Side-chain substitutions in a minibinder for a LuxR family regulator

The target is a two-component transcriptional regulator of the LuxR family, from Actinomycetota.

Target sequence: MTVRVVIADDHPVFLDGLRLLLDTAPGIEVVGTAADGAQLLEVAGRTAVDVVVADLDMPGLDGAAAARALLANRSDVAVLVLTMHDDDTSVRRALAAGARGYVLKGAAPGSIVRAVHAVAEGDTVLNGDVGARVLRAAADARGGAGTTAPPPGLASLTVREAEVLELVAQGLGNHAIAGRLHLSVKTVQNRVSDLLAKTGAASRAELVARARDAGMGGRA

Starting binder sequence: MSPKEKFDEKLAKRFIKQAKKYKDEGKLELAIRFIDFVLDNMKGKMPKEDEKELKRLYKEYEKLYKKQ

Predicted starting complex, target first:
Amino acid sequence: MTVRVVIADDHPVFLDGLRLLLDTAPGIEVVGTAADGAQLLEVAGRTAVDVVVADLDMPGLDGAAAARALLANRSDVAVLVLTMHDDDTSVRRALAAGARGYVLKGAAPGSIVRAVHAVAEGDTVLNGDVGARVLRAAADARGGAGTTAPPPGLASLTVREAEVLELVAQGLGNHAIAGRLHLSVKTVQNRVSDLLAKTGAASRAELVARARDAGMGGRA
Amino acid sequence: MSPKEKFDEKLAKRFIKQAKKYKDEGKLELAIRFIDFVLDNMKGKMPKEDEKELKRLYKEYEKLYKKQ
Repeated sequence: MTVRVVIADDHPVFLDGLRLLLDTAPGIEVVGTAADGAQLLEVAGRTAVDVVVADLDMPGLDGAAAARALLANRSDVAVLVLTMHDDDTSVRRALAAGARGYVLKGAAPGSIVRAVHAVAEGDTVLNGDVGARVLRAAADARGGAGTTAPPPGLASLTVREAEVLELVAQGLGNHAIAGRLHLSVKTVQNRVSDLLAKTGAASRAELVARARDAGMGGRA
Repeated sequence: MSPKEKFDEKLAKRFIKQAKKYKDEGKLELAIRFIDFVLDNMKGKMPKEDEKELKRLYKEYEKLYKKQ
């Protein structure tokens, strides 16, 4: 049985890569793509779709609200969240939106394919690390709430952004970061500029200080 | 060849084709970012020759982009 999939992500590189991955996988057909929540609702509303694979934390449009609206009208559709975020807030937002699966964008291609099949069959999918984080967050809320609250601006970072910030907090320069992450130096420069804008930090030095205050930077 | 190896080989060739398409359309930054995405997600999962080709394209396109 072929699982019909719509993909929603505003990042064109990821969207094209994911489309090729899923459309190559046995038993999966990509029947539409969307770059934002409005397009998602439009495409899913006119297309026979079994699974929506979406990043609900898309800039400018609330993808979680779009997923809730979709599920309110289409109980026959499963939502699989595929995102760079692994923090408890992002996971809780996805579950609250009605997602049946939550998988990191860094997951192995085979894991993504398996998750699509599993949610299509009615299963709930959480990566082991994500599942453990959900359980720890529930326990922390009972006995240690507030000690794990992320600083403003840092809670919204993607996994890739957090990887760059971690290395910045360790004191690595852009060239070293590029080597570690297999990125161009220009890409790293752009990521650091984006981090400055996202966090409100006025300088690289302030960015380092804020990241270290949040526990980043190779604390032993 | 196993079904997994056939899948990985087919996917790798499609990724190479897509990277070249971005470059041919003049979207050099997207081509570089796409190759980086593929190498991050397909490490050890594609034929060595295809991985070498992606790495070659990455270096070629990065040099072209730096000259702009």

Nothing here is measured in an experiment: all structures and binding effects are computational predictions.

What does Y22I, in the binder's first helix, do? It is expected to reduce affinity sharply, so the starting design remains the incumbent, the best so far. Binder Tyr22 forms a hydrogen bond with target Asp16, whereas the isoleucine candidate has no reliably modelled binding position. Isoleucine is shorter and lacks a hydroxyl, so losing that bond is a likely cause.

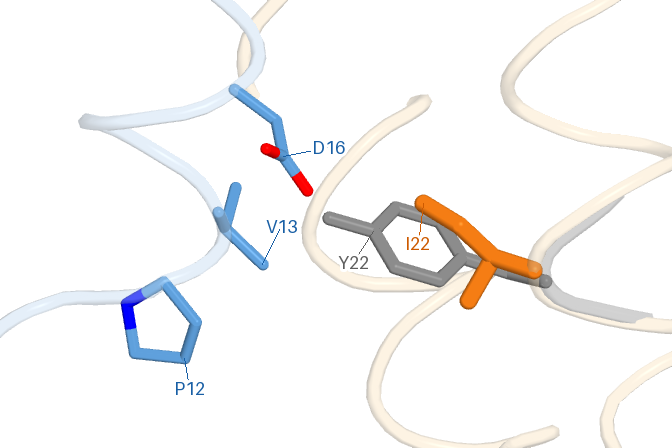
Y22I is shown with target Pro12, Val13 and Asp16, with the old side chain in gray, the new one in orange and target residues in blue. Each close-up shows one of several predicted models, with close polar atoms joined by dashes; the discussion ignores those that don't recur across predictions.

How does L11T, also in the first helix, fare? A large loss of affinity is expected, and the incumbent stays. Binder Leu11 rests against Leu20, Leu21 and Thr24 on a target helix; with threonine, the placement of the binder becomes uncertain. A smaller, partly polar side chain probably covers this greasy patch poorly.

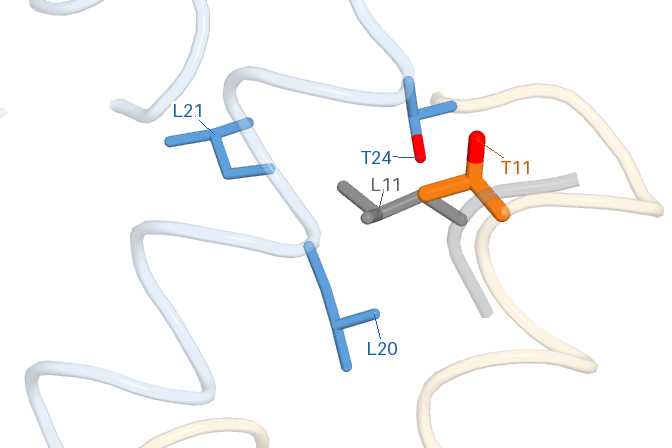
L11T appears beside target Leu20, Leu21 and Thr24.

What follows from F34Y in the second helix? This substitution is expected to reduce affinity greatly and is set aside. Binder Phe34 lies over target Val13, Asp16 and Gly17, but the tyrosine candidate yields no dependable complex. The only addition is a hydroxyl, which may lack room or a hydrogen-bonding partner where the two helices meet.

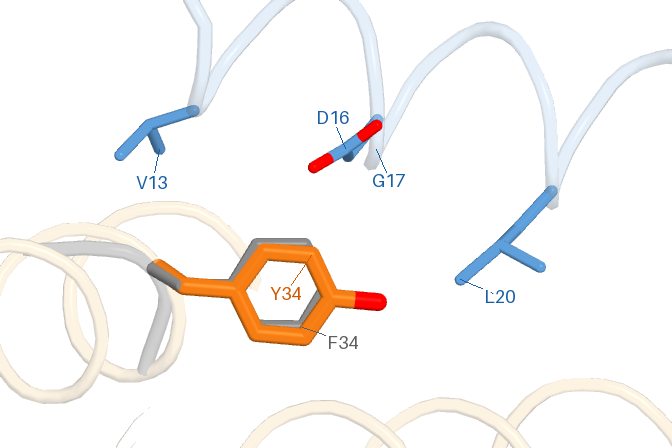
F34Y is drawn with target Val13, Asp16, Gly17 and Leu20.

What is the effect of D8Y in the first helix? It is expected to enhance affinity, and this candidate becomes the incumbent. Binder Asp8 has no consistent contact with the target, while Tyr8 just reaches target Pro109 and Gly110. The longer aromatic side chain may extend the interface, since proline offers a good surface for a ring to lean on. Elsewhere, binder Phe37 loses its contact with target Gly17.

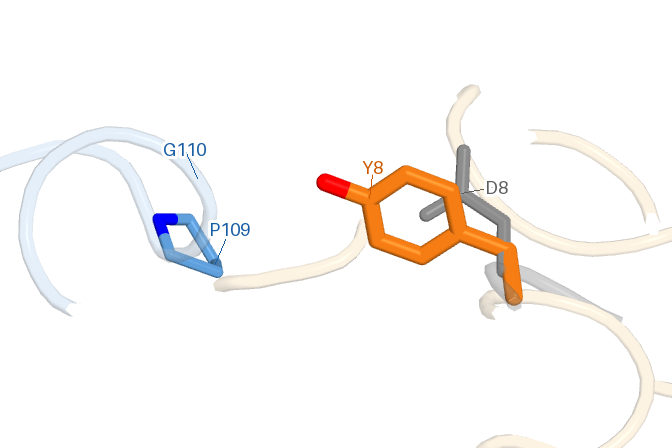
D8Y is shown next to target Pro109 and Gly110.

What happens when the same position changes again, with Y8R? Predicted affinity falls steeply, so Tyr8 is kept. The tyrosine grazes target Pro109 and Gly110, and the arginine candidate cannot be placed with confidence. Both charged residues seen here fare worse than tyrosine, suggesting that the site prefers an uncharged ring, although such light contact hardly explains the size of the loss.

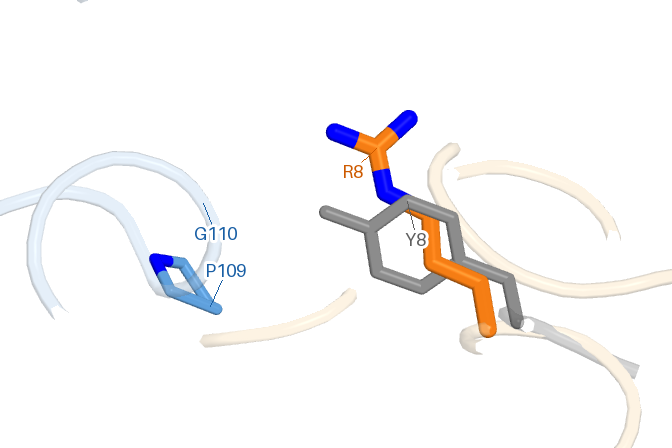
Y8R is seen with target Pro109 and Gly110.

How does F7V, early in the first helix, compare with the incumbent? It is expected to reduce affinity severely and is not kept. Binder Phe7 nestles against target Leu21, Thr24 and Ala25, where a helix gives way to a loop. No convincing bound arrangement emerges with valine, which is also hydrophobic but probably too short to span these residues.

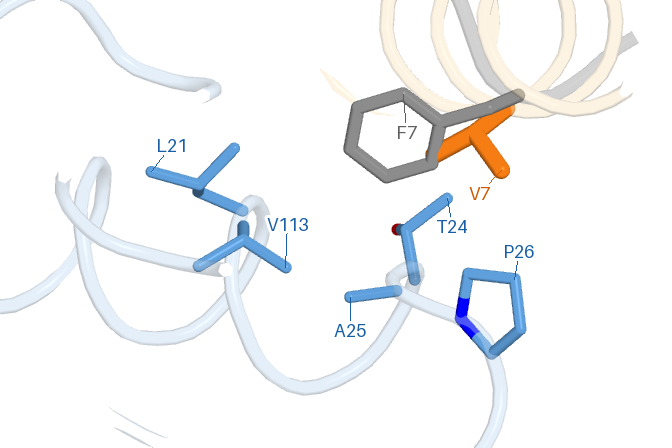
F7V is pictured with target Leu21, Thr24, Ala25, Pro26 and Val113.

What does L11M do in the first helix? Much weaker binding is predicted, leaving the incumbent in place. Binder Leu11 meets target Leu20, Leu21 and Thr24, while the methionine model is too uncertain to assign contacts. Methionine is nonpolar too, so this result and that for threonine suggest that the patch favors leucine's particular size and branched shape.

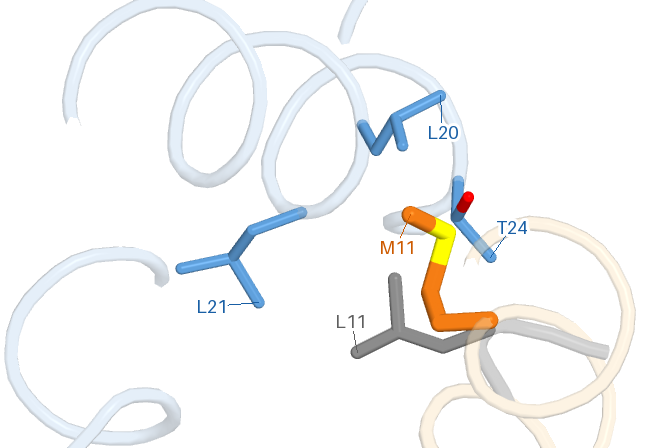
L11M is shown with target Leu20, Leu21 and Thr24.

Where does F34M, in the second helix, leave the design? It is expected to reduce affinity by a wide margin, and Phe34 stays. In the incumbent this ring lies against target Asp16; with methionine, the binding position is unresolved. A flexible chain may be a poor replacement for a flat, rigid surface against the target helix.

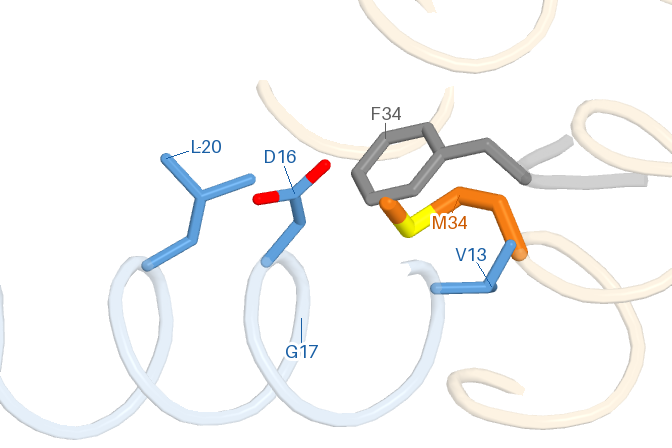
F34M appears with target Val13, Asp16, Gly17 and Leu20.

What comes of Y22V in the first helix? The expected result is a steep drop in affinity, so the candidate is passed over. The hydrogen bond from binder Tyr22 to target Asp16 is still present in the incumbent, and the valine candidate gives no trustworthy complex. Like isoleucine, valine cannot make that bond and branches close to the backbone, which helices tend to disfavor. Either feature could contribute.

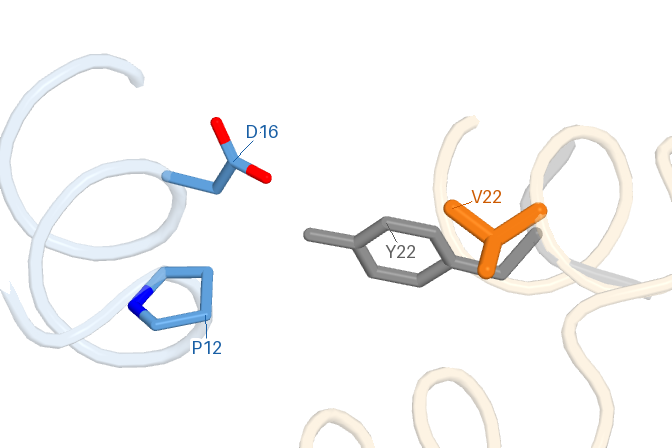
Y22V is drawn beside target Pro12 and Asp16.

How does the design respond to R14A in the first helix? This substitution is expected to reduce affinity strongly, and the incumbent holds. Binder Arg14 donates a hydrogen bond to target Thr24, while the alanine candidate has no well-defined place on the target. A methyl group has neither arginine's reach nor its donors, so the missing polar link may account for the loss.

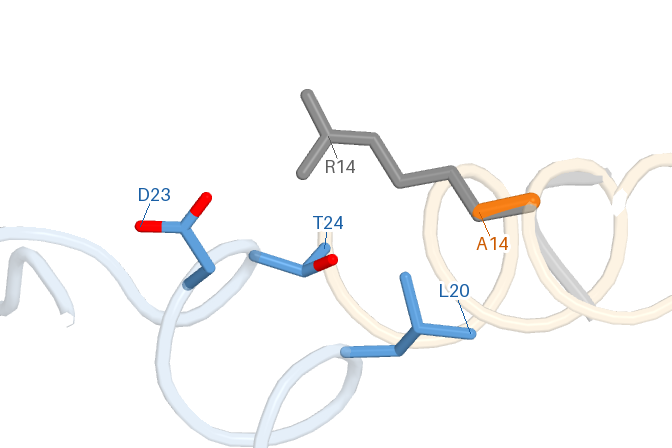
R14A is shown with target Leu20, Asp23 and Thr24.

What about R33W in the second helix? Affinity is predicted to be far lower, and Arg33 is retained. The arginine only brushes target Val13, and the tryptophan candidate cannot be reliably positioned. So faint a contact does not explain the result, though a bulky, rigid ring may be hard to accommodate here.

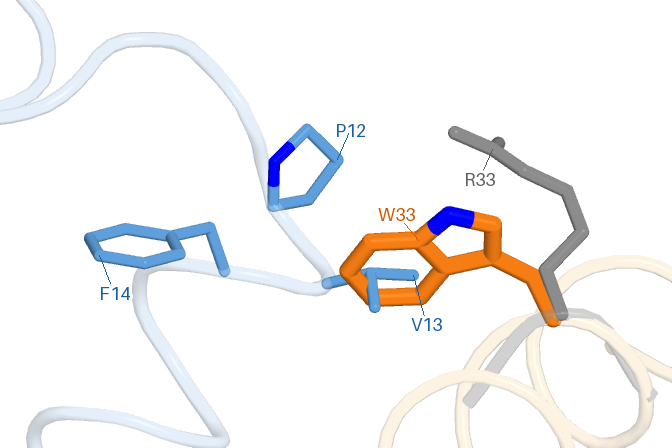
R33W is seen alongside target Pro12, Val13 and Phe14.

What does F7L bring to the first helix? It is expected to reduce affinity greatly, so the incumbent is unchanged. Binder Phe7 covers target Leu21, Thr24 and Ala25, but the leucine candidate produces no credible bound model. With both valine and leucine falling short, this site seems to need the breadth of the aromatic ring as well as its hydrophobicity.

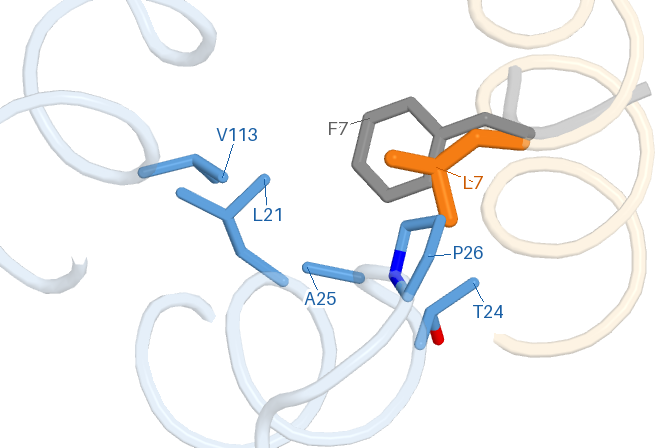
F7L appears with target Leu21, Thr24, Ala25, Pro26 and Val113.

How does F34N in the second helix turn out? A large reduction in affinity is expected, and the substitution is dropped. Binder Phe34 sits against target Asp16, and although asparagine could in principle hydrogen bond to an aspartate, no dependable complex is found. Tyrosine, methionine and asparagine all fare badly here, which points to a preference for a plain, nonpolar ring.

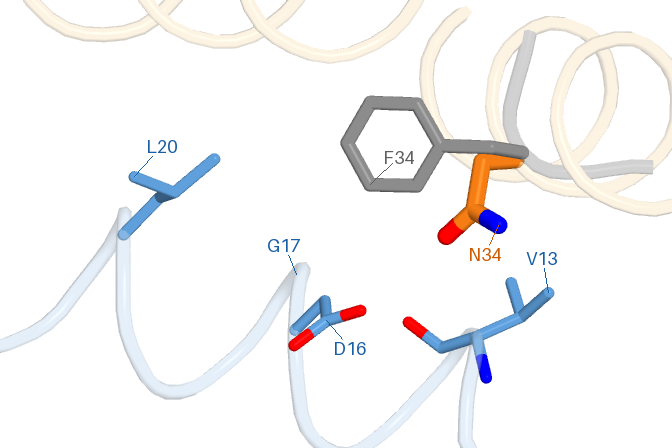
F34N is pictured with target Val13, Asp16, Gly17 and Leu20.

What results from K4E, near the start of the first helix? It is expected to enhance affinity greatly, and the new incumbent carries K4E/D8Y. Neither Lys4 nor Glu4 of the binder keeps a steady contact with the target, so contacts do not explain the gain. Glutamate often stabilizes the amino-terminal end of a helix, and it also lowers the positive charge of this lysine-rich binder, but both explanations are conjecture.

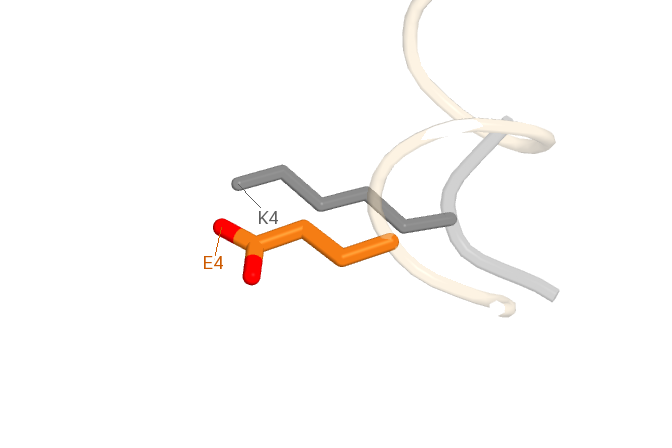
K4E is shown with no target residue close enough to be drawn.

What difference does N41F make in the second helix? The substitution is expected to enhance affinity and joins the incumbent, now K4E/D8Y/N41F. Binder Asn41 only skims target Lys105 and Pro109, whereas Phe41 settles against target Leu21, Pro109 and Ile112. The ring probably helps by covering a nonpolar patch shared between two target helices, for which a small amide is poorly suited. Binder Phe37 also regains its contact with target Gly17.

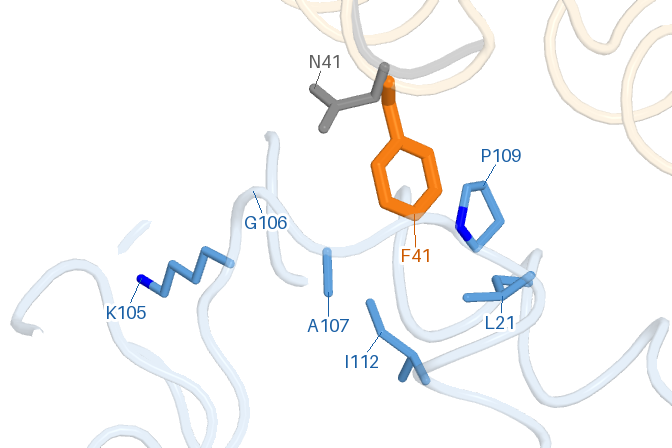
N41F is drawn with target Leu21, Lys105, Gly106, Ala107, Pro109 and Ile112.

How does L11S in the first helix compare? It is expected to reduce affinity, so Leu11 stays. The leucine presses against target Leu21 and Thr24, which serine scarcely reaches. Binder Phe7 gains a contact with target Val113, and binder Met42 with target Pro109, but binder Phe34 and Phe37 lose target Val13 and Gly17, respectively. The small polar residue probably leaves a gap and lets the interface shift. The loss is milder than with threonine or methionine, but those enter different incumbents, so serine is not necessarily the better replacement.

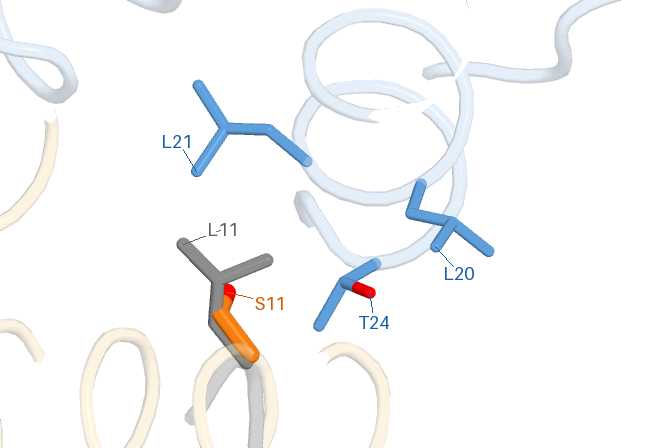
L11S is seen beside target Leu20, Leu21 and Thr24.

What happens with R33M in the second helix? Affinity is expected to stay about the same, and the incumbent keeps Arg33. Both arginine and methionine lean on target Val13. This suggests that a slender, flexible chain is enough and that the charge matters little, which also fits the poor showing of bulky tryptophan.

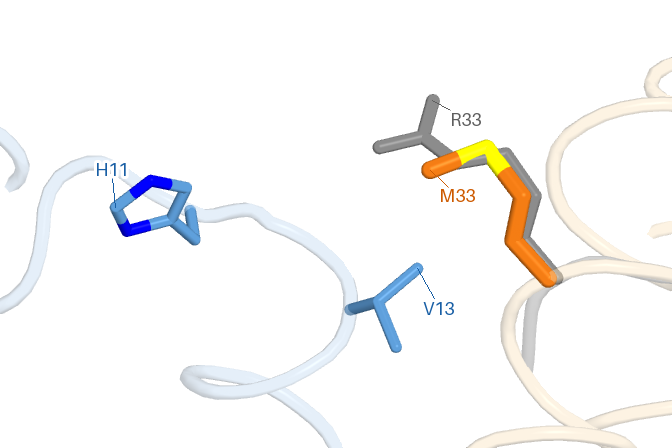
R33M is shown with target His11 and Val13.

The best design overall carries K4E/D8Y/N41F. It is predicted to bind far more strongly than the starting design, and its interface is modelled with confidence.

Final binder sequence: MSPEEKFYEKLAKRFIKQAKKYKDEGKLELAIRFIDFVLDFMKGKMPKEDEKELKRLYKEYEKLYKKQ

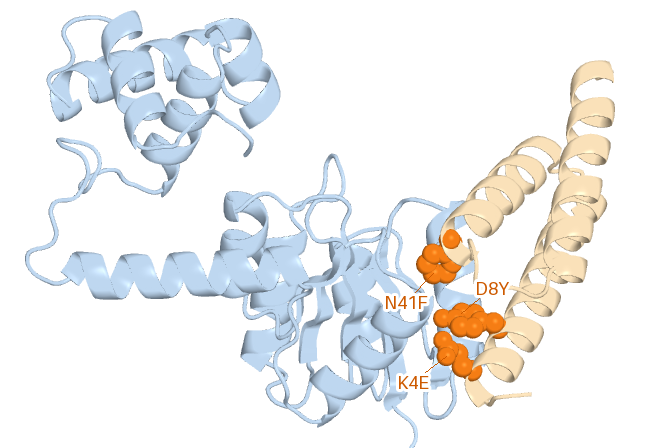
The whole final complex is shown with the target in pale blue, the binder in pale orange and the K4E/D8Y/N41F side chains as orange spheres.

The predictions favor a binder that covers the target helix from Val13 to Thr24 with closely fitted nonpolar side chains. On the binder's first helix, that means phenylalanine at position 7 against target Leu21, Thr24 and Ala25, and leucine at 11 against target Leu21 and Thr24. On the second, it means phenylalanine at 34 over target Val13, Asp16 and Gly17. Long hydrogen-bonding side chains are favored alongside them, with binder Arg14 reaching target Thr24 and binder Tyr22 reaching target Asp16. Binder Lys10, Phe15, Gln18 and Phe37 also touch this helix, but no candidate tests them.

The predictions also favor aromatic rings that extend the interface toward target Pro109. In the final model, binder Tyr8 rests on that proline and hydrogen bonds to the backbone of target Gly110, while binder Phe41 bridges target Leu21, Pro109 and Ile112. Away from the contacts, glutamate is preferred to lysine at binder position 4.

The changes the predictions argue against are smaller aliphatic residues at binder position 7, charged residues at 8, small polar residues or methionine at 11, and loss of the hydrogen-bonding groups at 14 and 22. Position 33 accepts arginine or methionine but disfavors tryptophan, and at position 34 even one added hydroxyl is expected to cost much of the affinity.